# Shaping a Minibinder Against a DUF1203 Protein

The surface our binder covered had two parts: an exposed, leucine-rich strand near the target's amino terminus, and a neighboring helix that mixed small side chains with acidic ones. The target was a DUF1203 domain-containing protein from Eurotiomycetidae. Every structure and binding effect described here was computed rather than measured.

The target: MSLLLTLNRSPLKFIPLPAALDVSKPGTIVETAKDQSSYPCRRCLKDSSPGDEIYLISYNPFLGESPYTGPDPIFVHQRDCMFKLEDEKDVVPDQQRRRKLSVRAYNAEHMMINNGVVDGVDLEAKAGEMFADLDVKYIHVHYAGAGCFAVKIERK

The starting binder, 63 residues long: MTLTIDLGAPDPEASWRRTKRRFERLARELGRSGEATPEELARNRRLLAAAALYLRAERRRRQ

The binder's opening strand paired with the target's strand through backbone hydrogen bonds, from target Ser2 to Asn8. From its second helix, binder Leu47 lay against target Leu5, Leu7, Glu124 and Ala125, while binder Arg46 formed a salt bridge with target Asp122. Every swap was made in the binder, on the best version so far, which we'll call the working design.

## 1. Positions 7, 35 and 40

Incorporating lysine in place of Leu7, methionine in place of Glu35 and asparagine in place of Glu40 was predicted to reduce affinity sharply. Binder Leu7, in a loop, had rested against target Leu7 and Arg9, whereas both glutamates only grazed the target's amino terminus. No reliable pose emerged. A positive charge beside target Arg9 was a plausible culprit, though it was not tested alone.

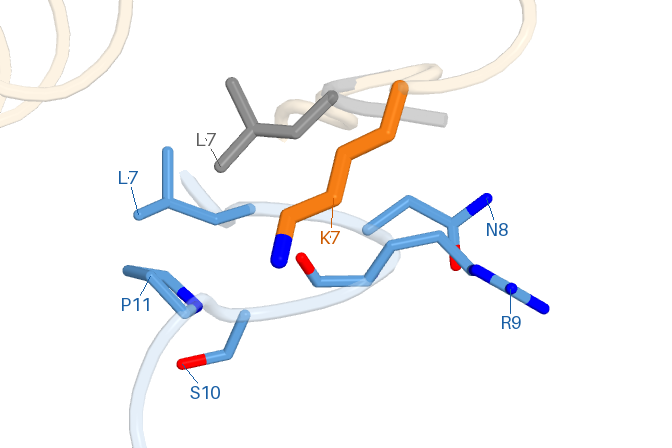
Lysine (orange) in place of binder Leu7 (gray), overlaid on the earlier pose, with target Leu7 through Pro11 in blue. Dashes in these pictures mark polar contacts in a single prediction; the text counts only contacts that most of the models share.

## 2. Position 50

The variant with glycine in place of Ala50 bound the target far worse in the prediction. The alanine, on the second helix, had touched target Ala125, and without its methyl group the binder could not be placed with confidence. In this sequence, lost packing or a more flexible helix may have been responsible.

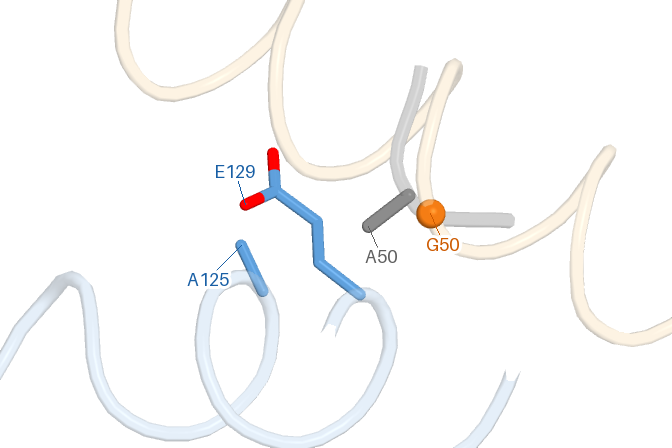
Glycine in place of binder Ala50, with target Ala125 and Glu129.

## 3. Positions 2, 7 and 44

We scored isoleucine in place of Thr2, phenylalanine in place of Leu7 and serine in place of Asn44. The verdict was a predicted gain, and all three entered the working design.

On the binder's strand, position 2 switched its contact from target Thr6 to Leu4. Binder Phe7 kept the contact with target Leu7 and the backbone bond to Asn8, but leaned on Pro11 instead of Arg9. Binder Ser44 still touched target Leu5, without the asparagine's hydrogen bonds to the target backbone. Elsewhere, binder Asp6 gained a salt bridge with target Arg9. Better matching of nonpolar surfaces probably helped, although no single swap could claim the credit.

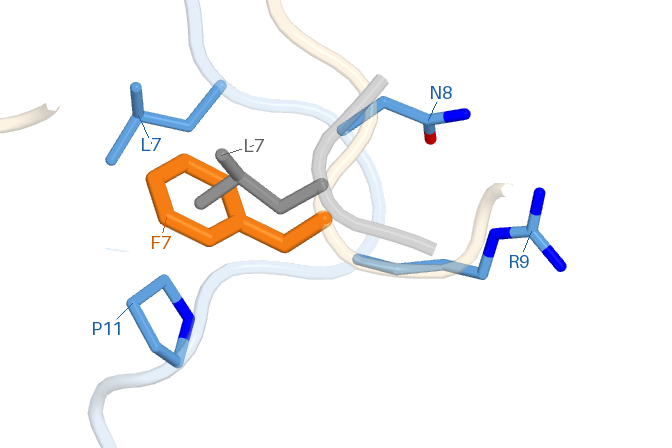
Phenylalanine in place of binder Leu7, with target Leu7, Asn8, Arg9 and Pro11.

## 4. Position 54

Judged against the working design, the variant with phenylalanine in place of Tyr54 had a firmer predicted hold, and it was carried forward. This ring on the second helix retained its contacts with target Pro11 and Phe131 and added Gly128. Only a hydroxyl had gone, which suggested that this largely nonpolar patch preferred a ring with no polar tip to bury.

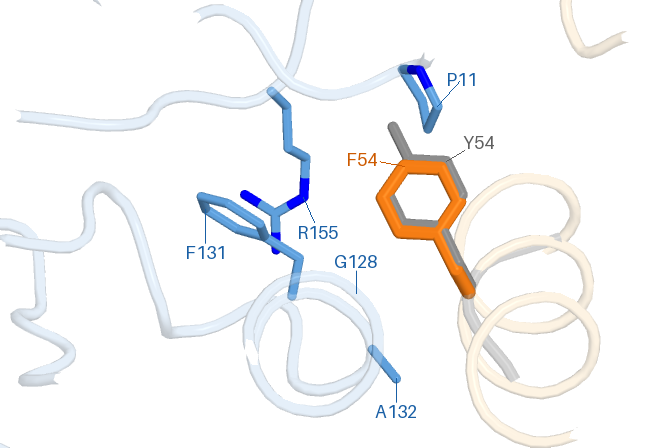
Phenylalanine in place of binder Tyr54, with target Pro11, Gly128 and Phe131.

## 5. Position 49

Our calculations indicated that threonine in place of Ala49 was roughly neutral toward complex formation. Although this position lay on the second helix, neither side chain made lasting contact with the target. The alanine stayed.

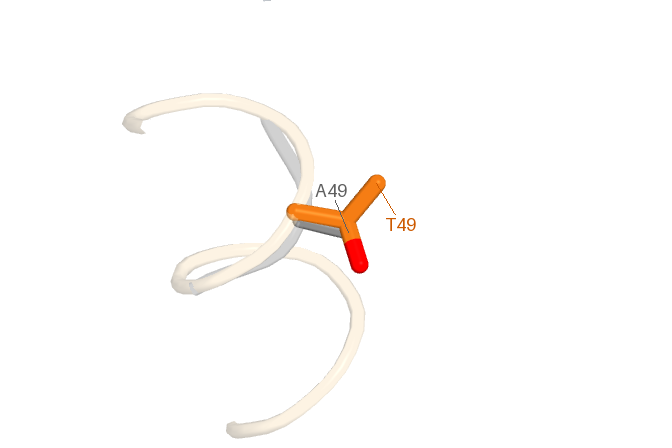
Threonine in place of binder Ala49, with no target residue near enough to draw.

## 6. Position 29

Introduced into the working design, arginine in place of Glu29 produced essentially no change in predicted binding and was not kept. Neither residue engaged the target from this spot on the first helix, which probably explained why a charge reversal mattered so little.

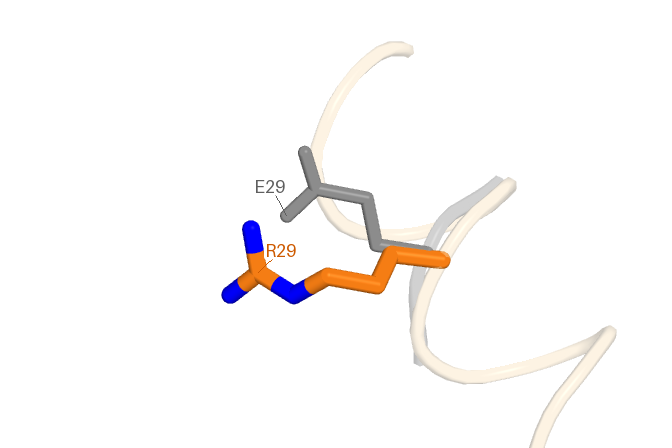
Arginine in place of binder Glu29, with no target residue in range.

## 7. Positions 2, 46 and 61

Incorporating serine in place of Ile2, histidine in place of Arg46 and isoleucine in place of Arg61 greatly reduced computed affinity. Binder Ser2 hardly reached target Leu4. Binder His46 met target Ala125 and hydrogen-bonded to Glu129, while the salt bridge to target Asp122 passed to binder Arg43. Position 61 still touched target Leu134.

The binder's strand also lost a backbone bond to target Ser2 and packing against target Leu5, so a loosened strand may have outweighed the new contacts.

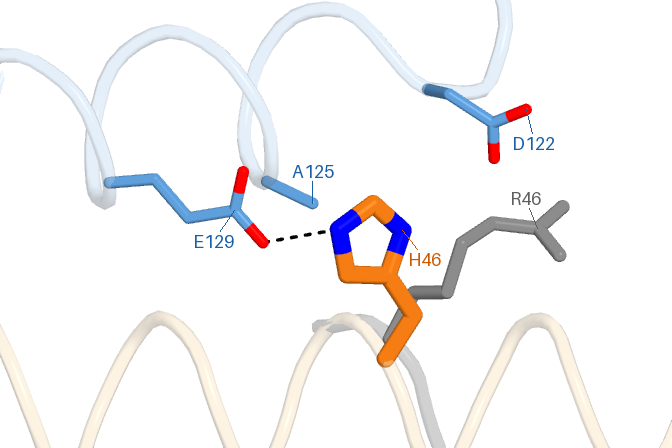
Histidine in place of binder Arg46, with target Asp122, Ala125 and Glu129.

## 8. Positions 20, 23 and 49

The variant with histidine in place of Lys20, arginine in place of Phe23 and threonine in place of Ala49 was predicted to bind far worse. Of the three original residues, only Phe23, on the first helix, had touched the target, at its Leu3. Arginine gave up that hydrophobic contact, which may have mattered in this setting, though the contacts alone did not establish the cause.

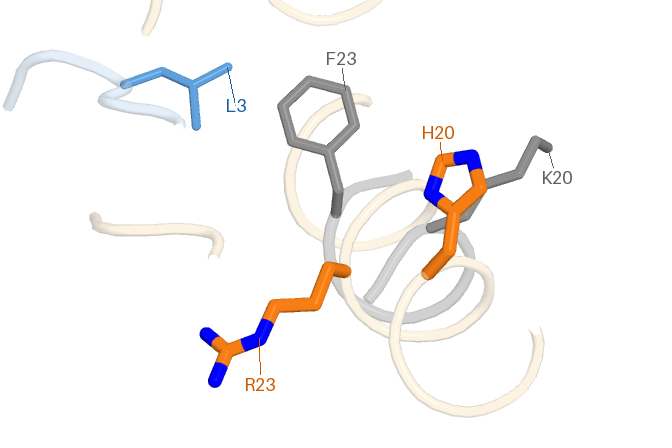
Arginine in place of binder Phe23 and histidine in place of Lys20, with target Leu3.

## 9. Positions 7, 52 and 54

We scored methionine in place of Phe7, glutamate in place of Ala52 and tyrosine in place of Phe54. The verdict was a large predicted loss, with no trustworthy pose. Both phenylalanines had bordered target Pro11, while binder Ala52 had no regular target partner. Tyrosine had already fared worse than phenylalanine at position 54, so it probably contributed.

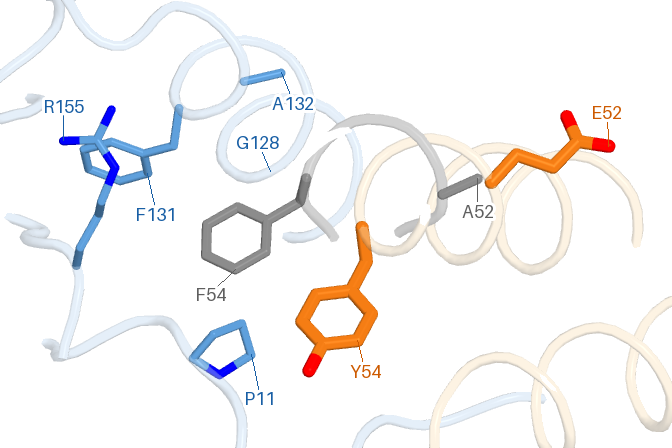
Tyrosine in place of binder Phe54 and glutamate in place of Ala52, overlaid on the earlier pose, with target Pro11, Gly128 and Phe131.

## 10. Position 40

Compared with the working design, the variant with leucine in place of Glu40 had a modelled hold neither firmer nor looser. The glutamate had only brushed target Ser2, whereas leucine settled against Ser2 and Leu4. Meanwhile, binder Ile2 left target Leu4 for Thr6. One hydrophobic contact seemingly replaced another, and the swap was set aside.

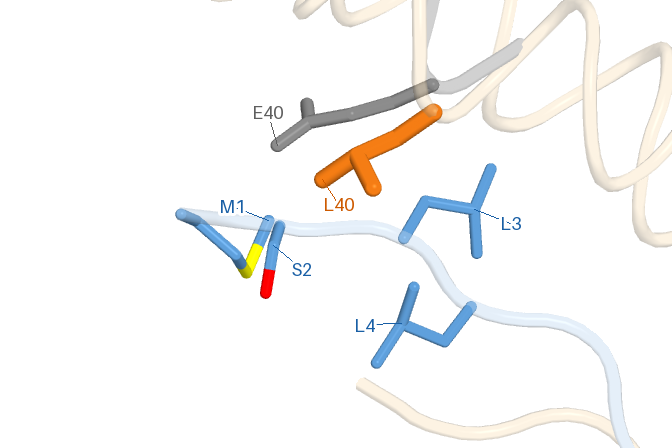
Leucine in place of binder Glu40, with target Met1 through Leu4.

## 11. Positions 20, 23, 49 and 50

Here we had histidine in place of Lys20, arginine in place of Phe23, threonine in place of Ala49 and glycine in place of Ala50. Our calculations indicated that the set favored complex formation, and all four joined the working design.

Binder Ala50 had pressed against target Ala125 and Glu129. Glycine only skimmed those residues and Gly128, while binder Leu53 now reached target Glu129. Positions 20 and 49 remained off the interface, and the first helix largely let go of target Leu3.

Notice that only the glycine separated this variant from trial 8, so it made the difference here. Yet the same swap had been very costly in trial 2. Perhaps removing the methyl let the helix settle differently only among these other residues; the contacts did not fully explain the reversal.

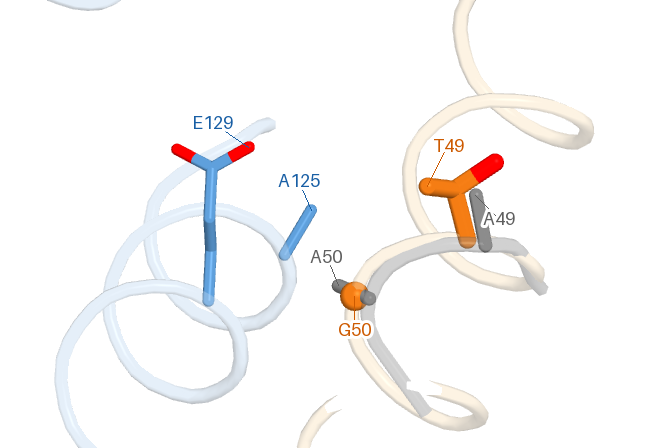
Glycine in place of binder Ala50 and threonine in place of Ala49, with target Ala125 and Glu129.

## 12. Positions 6, 7 and 53

Introduced into the working design, lysine in place of Asp6, methionine in place of Phe7 and glutamate in place of Leu53 produced a steep loss in predicted binding. No dependable pose remained, but the old contacts suggested reasons. Lysine would face target Arg9, formerly the aspartate's salt-bridge partner, and glutamate would face target Glu129, pairing like charges twice. Methionine also removed a ring from beside target Pro11.

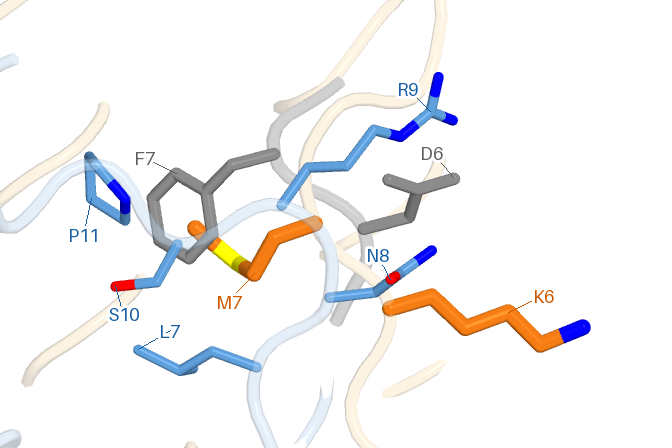
Methionine in place of binder Phe7 and lysine in place of Asp6, overlaid on the earlier pose, with target Leu7 through Pro11.

## 13. Position 56

Incorporating glutamate in place of Arg56 was predicted to cut affinity severely, and it left the binder's placement uncertain. The arginine, on the second helix, had made no persistent contact with the target, so the interface offered no direct explanation. Reversing its charge might have disturbed the binder's own fold.

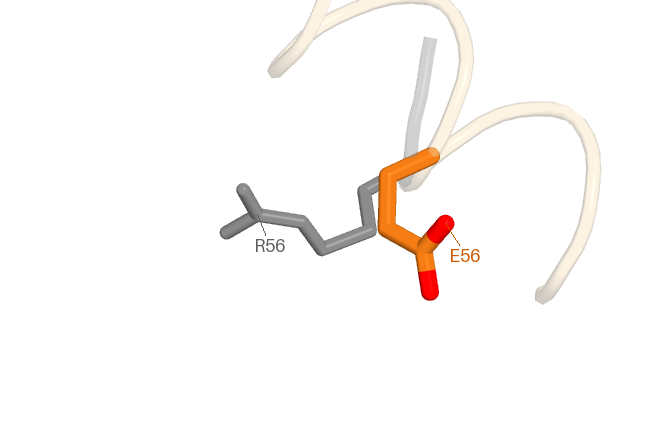
Glutamate in place of binder Arg56, with no target residue close enough to show.

## 14. Positions 2, 7, 53 and 54

The variant with threonine in place of Ile2, methionine in place of Phe7, alanine in place of Leu53 and tyrosine in place of Phe54 bound far worse in the calculations. The original side chains had covered target Leu4, Leu7, Pro11, Glu129 and Phe131, among others. Packing may have suffered at several places at once, but without a credible pose we could not see where.

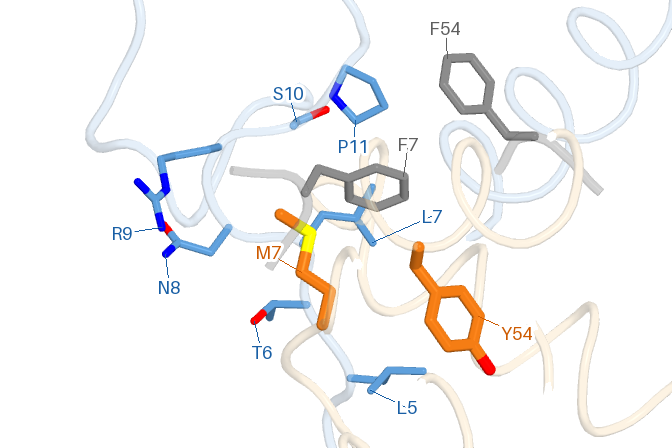
Tyrosine in place of binder Phe54 and methionine in place of Phe7, overlaid on the earlier pose, with target Leu5 through Pro11.

## 15. Positions 2, 30 and 39

We scored lysine in place of Ile2, phenylalanine in place of Leu30 and glutamine in place of Glu39. The verdict was a heavy predicted loss. Position 2 moved from target Leu4 to Thr6, position 30 traded a glancing contact with target Leu3 for packing against target Met1, and glutamine removed a negative charge near target Asp119. Leaving target Leu4 uncovered may have hurt, but these modest shifts did not account for so large a drop.

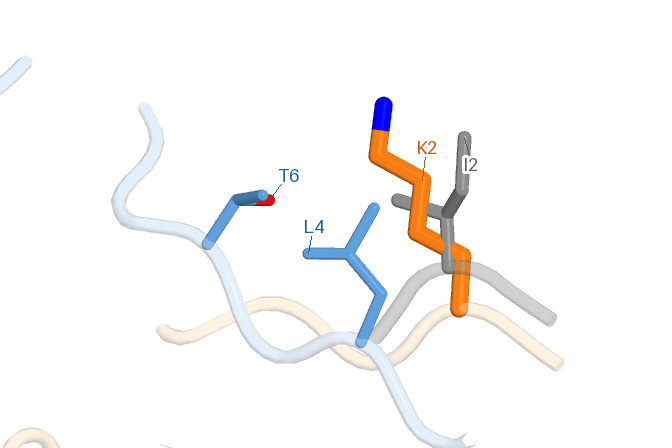
Lysine in place of binder Ile2, with target Leu4 and Thr6.

## 16. Positions 2, 7, 44 and 54

This variant carried threonine in place of Ile2, methionine in place of Phe7, glutamine in place of Ser44 and tyrosine in place of Phe54. Judged against the working design, its predicted hold was far looser, and its pose was unresolved. Glutamine might have crowded target Leu3, where the serine had rested, but the three swaps shared with trial 14 were also suspects.

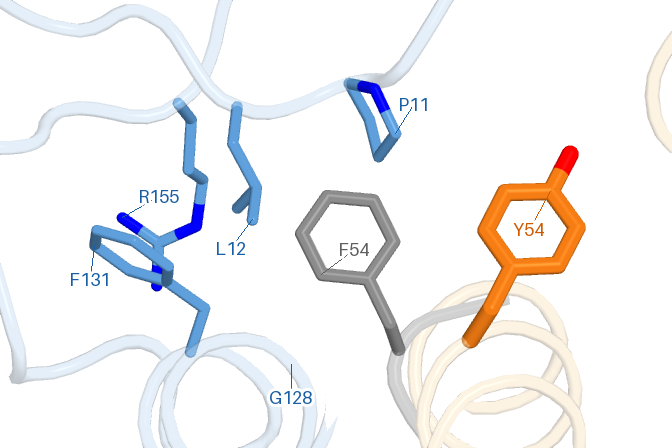
Tyrosine in place of binder Phe54, overlaid on the earlier pose, with target Pro11, Gly128, Phe131 and Arg155.

## 17. Positions 26, 41 and 58

Our calculations indicated that serine in place of Leu26, histidine in place of Leu41 and methionine in place of Glu58 strongly disfavored complex formation. No convincing pose was found. Both leucines had only grazed target Leu3, while binder Glu58 had formed a salt bridge with target Arg155. Methionine could not supply that charge, and losing the leucines may also have weakened the binder's core.

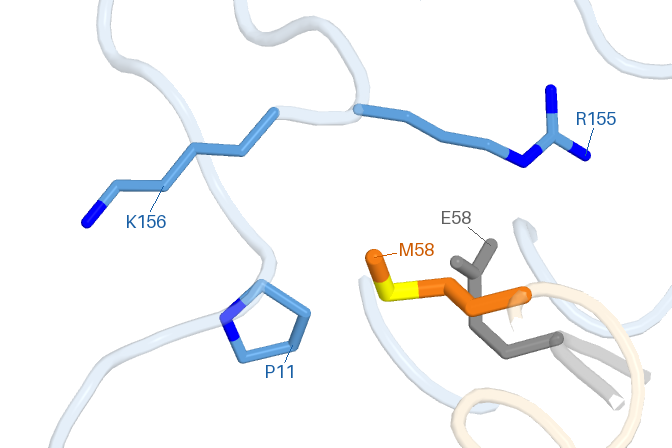
Methionine in place of binder Glu58, with target Pro11, Arg155 and Lys156.

## 18. Position 29

Introduced into this later working design, arginine in place of Glu29 again produced no appreciable change in predicted binding. The position stayed clear of the target, and although binder Leu47 picked up a contact with target Thr6, the swap was not adopted.

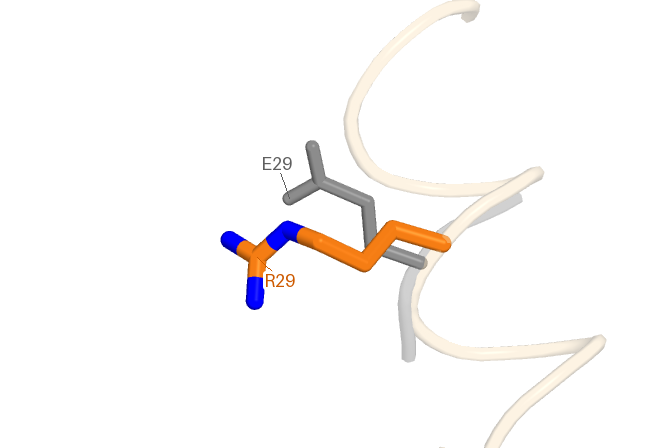
Arginine in place of binder Glu29, with no target residue near enough to appear.

## What this target wants from a binder

The best design came from trial 11 and was predicted to bind far better than the start. It carried Ile2, Phe7, His20, Arg23, Ser44, Thr49, Gly50 and Phe54.

Its sequence: MILTIDFGAPDPEASWRRTHRRRERLARELGRSGEATPEELARSRRLLTGAALFLRAERRRRQ

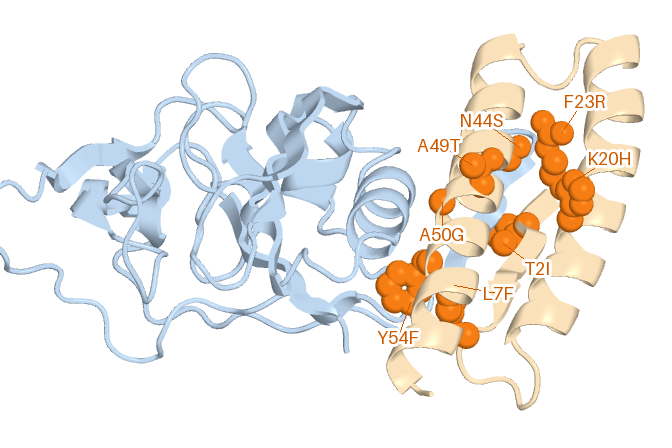
The whole final complex, with the target pale blue, the binder pale orange and the side chains that differ from the start as orange spheres.

The predictions favored a binder whose first seven residues ran along the target's strand, secured by backbone hydrogen bonds and nonpolar packing. Binder Ile2 covered target Leu4, while binder Ile5 and Leu47 covered target Leu5 and Leu7. They also favored phenylalanines at binder positions 7 and 54, around target Pro11, with the cleanest evidence at 54.

Around that center, the preferred design paired opposite charges: binder Asp6 with target Arg9, binder Arg46 with target Asp122, and binder Glu58 with target Arg155. None of these pairs was tested alone. Facing the target's helix, it had leucine at 53 and a tiny residue at 50, where glycine's value depended on the surrounding sequence.

The predictions argued against a hydroxyl on the ring at 54, against glutamate at 56 despite its lack of target contacts, and against combinations that made position 2 polar, replaced Phe7 or removed those charge pairs.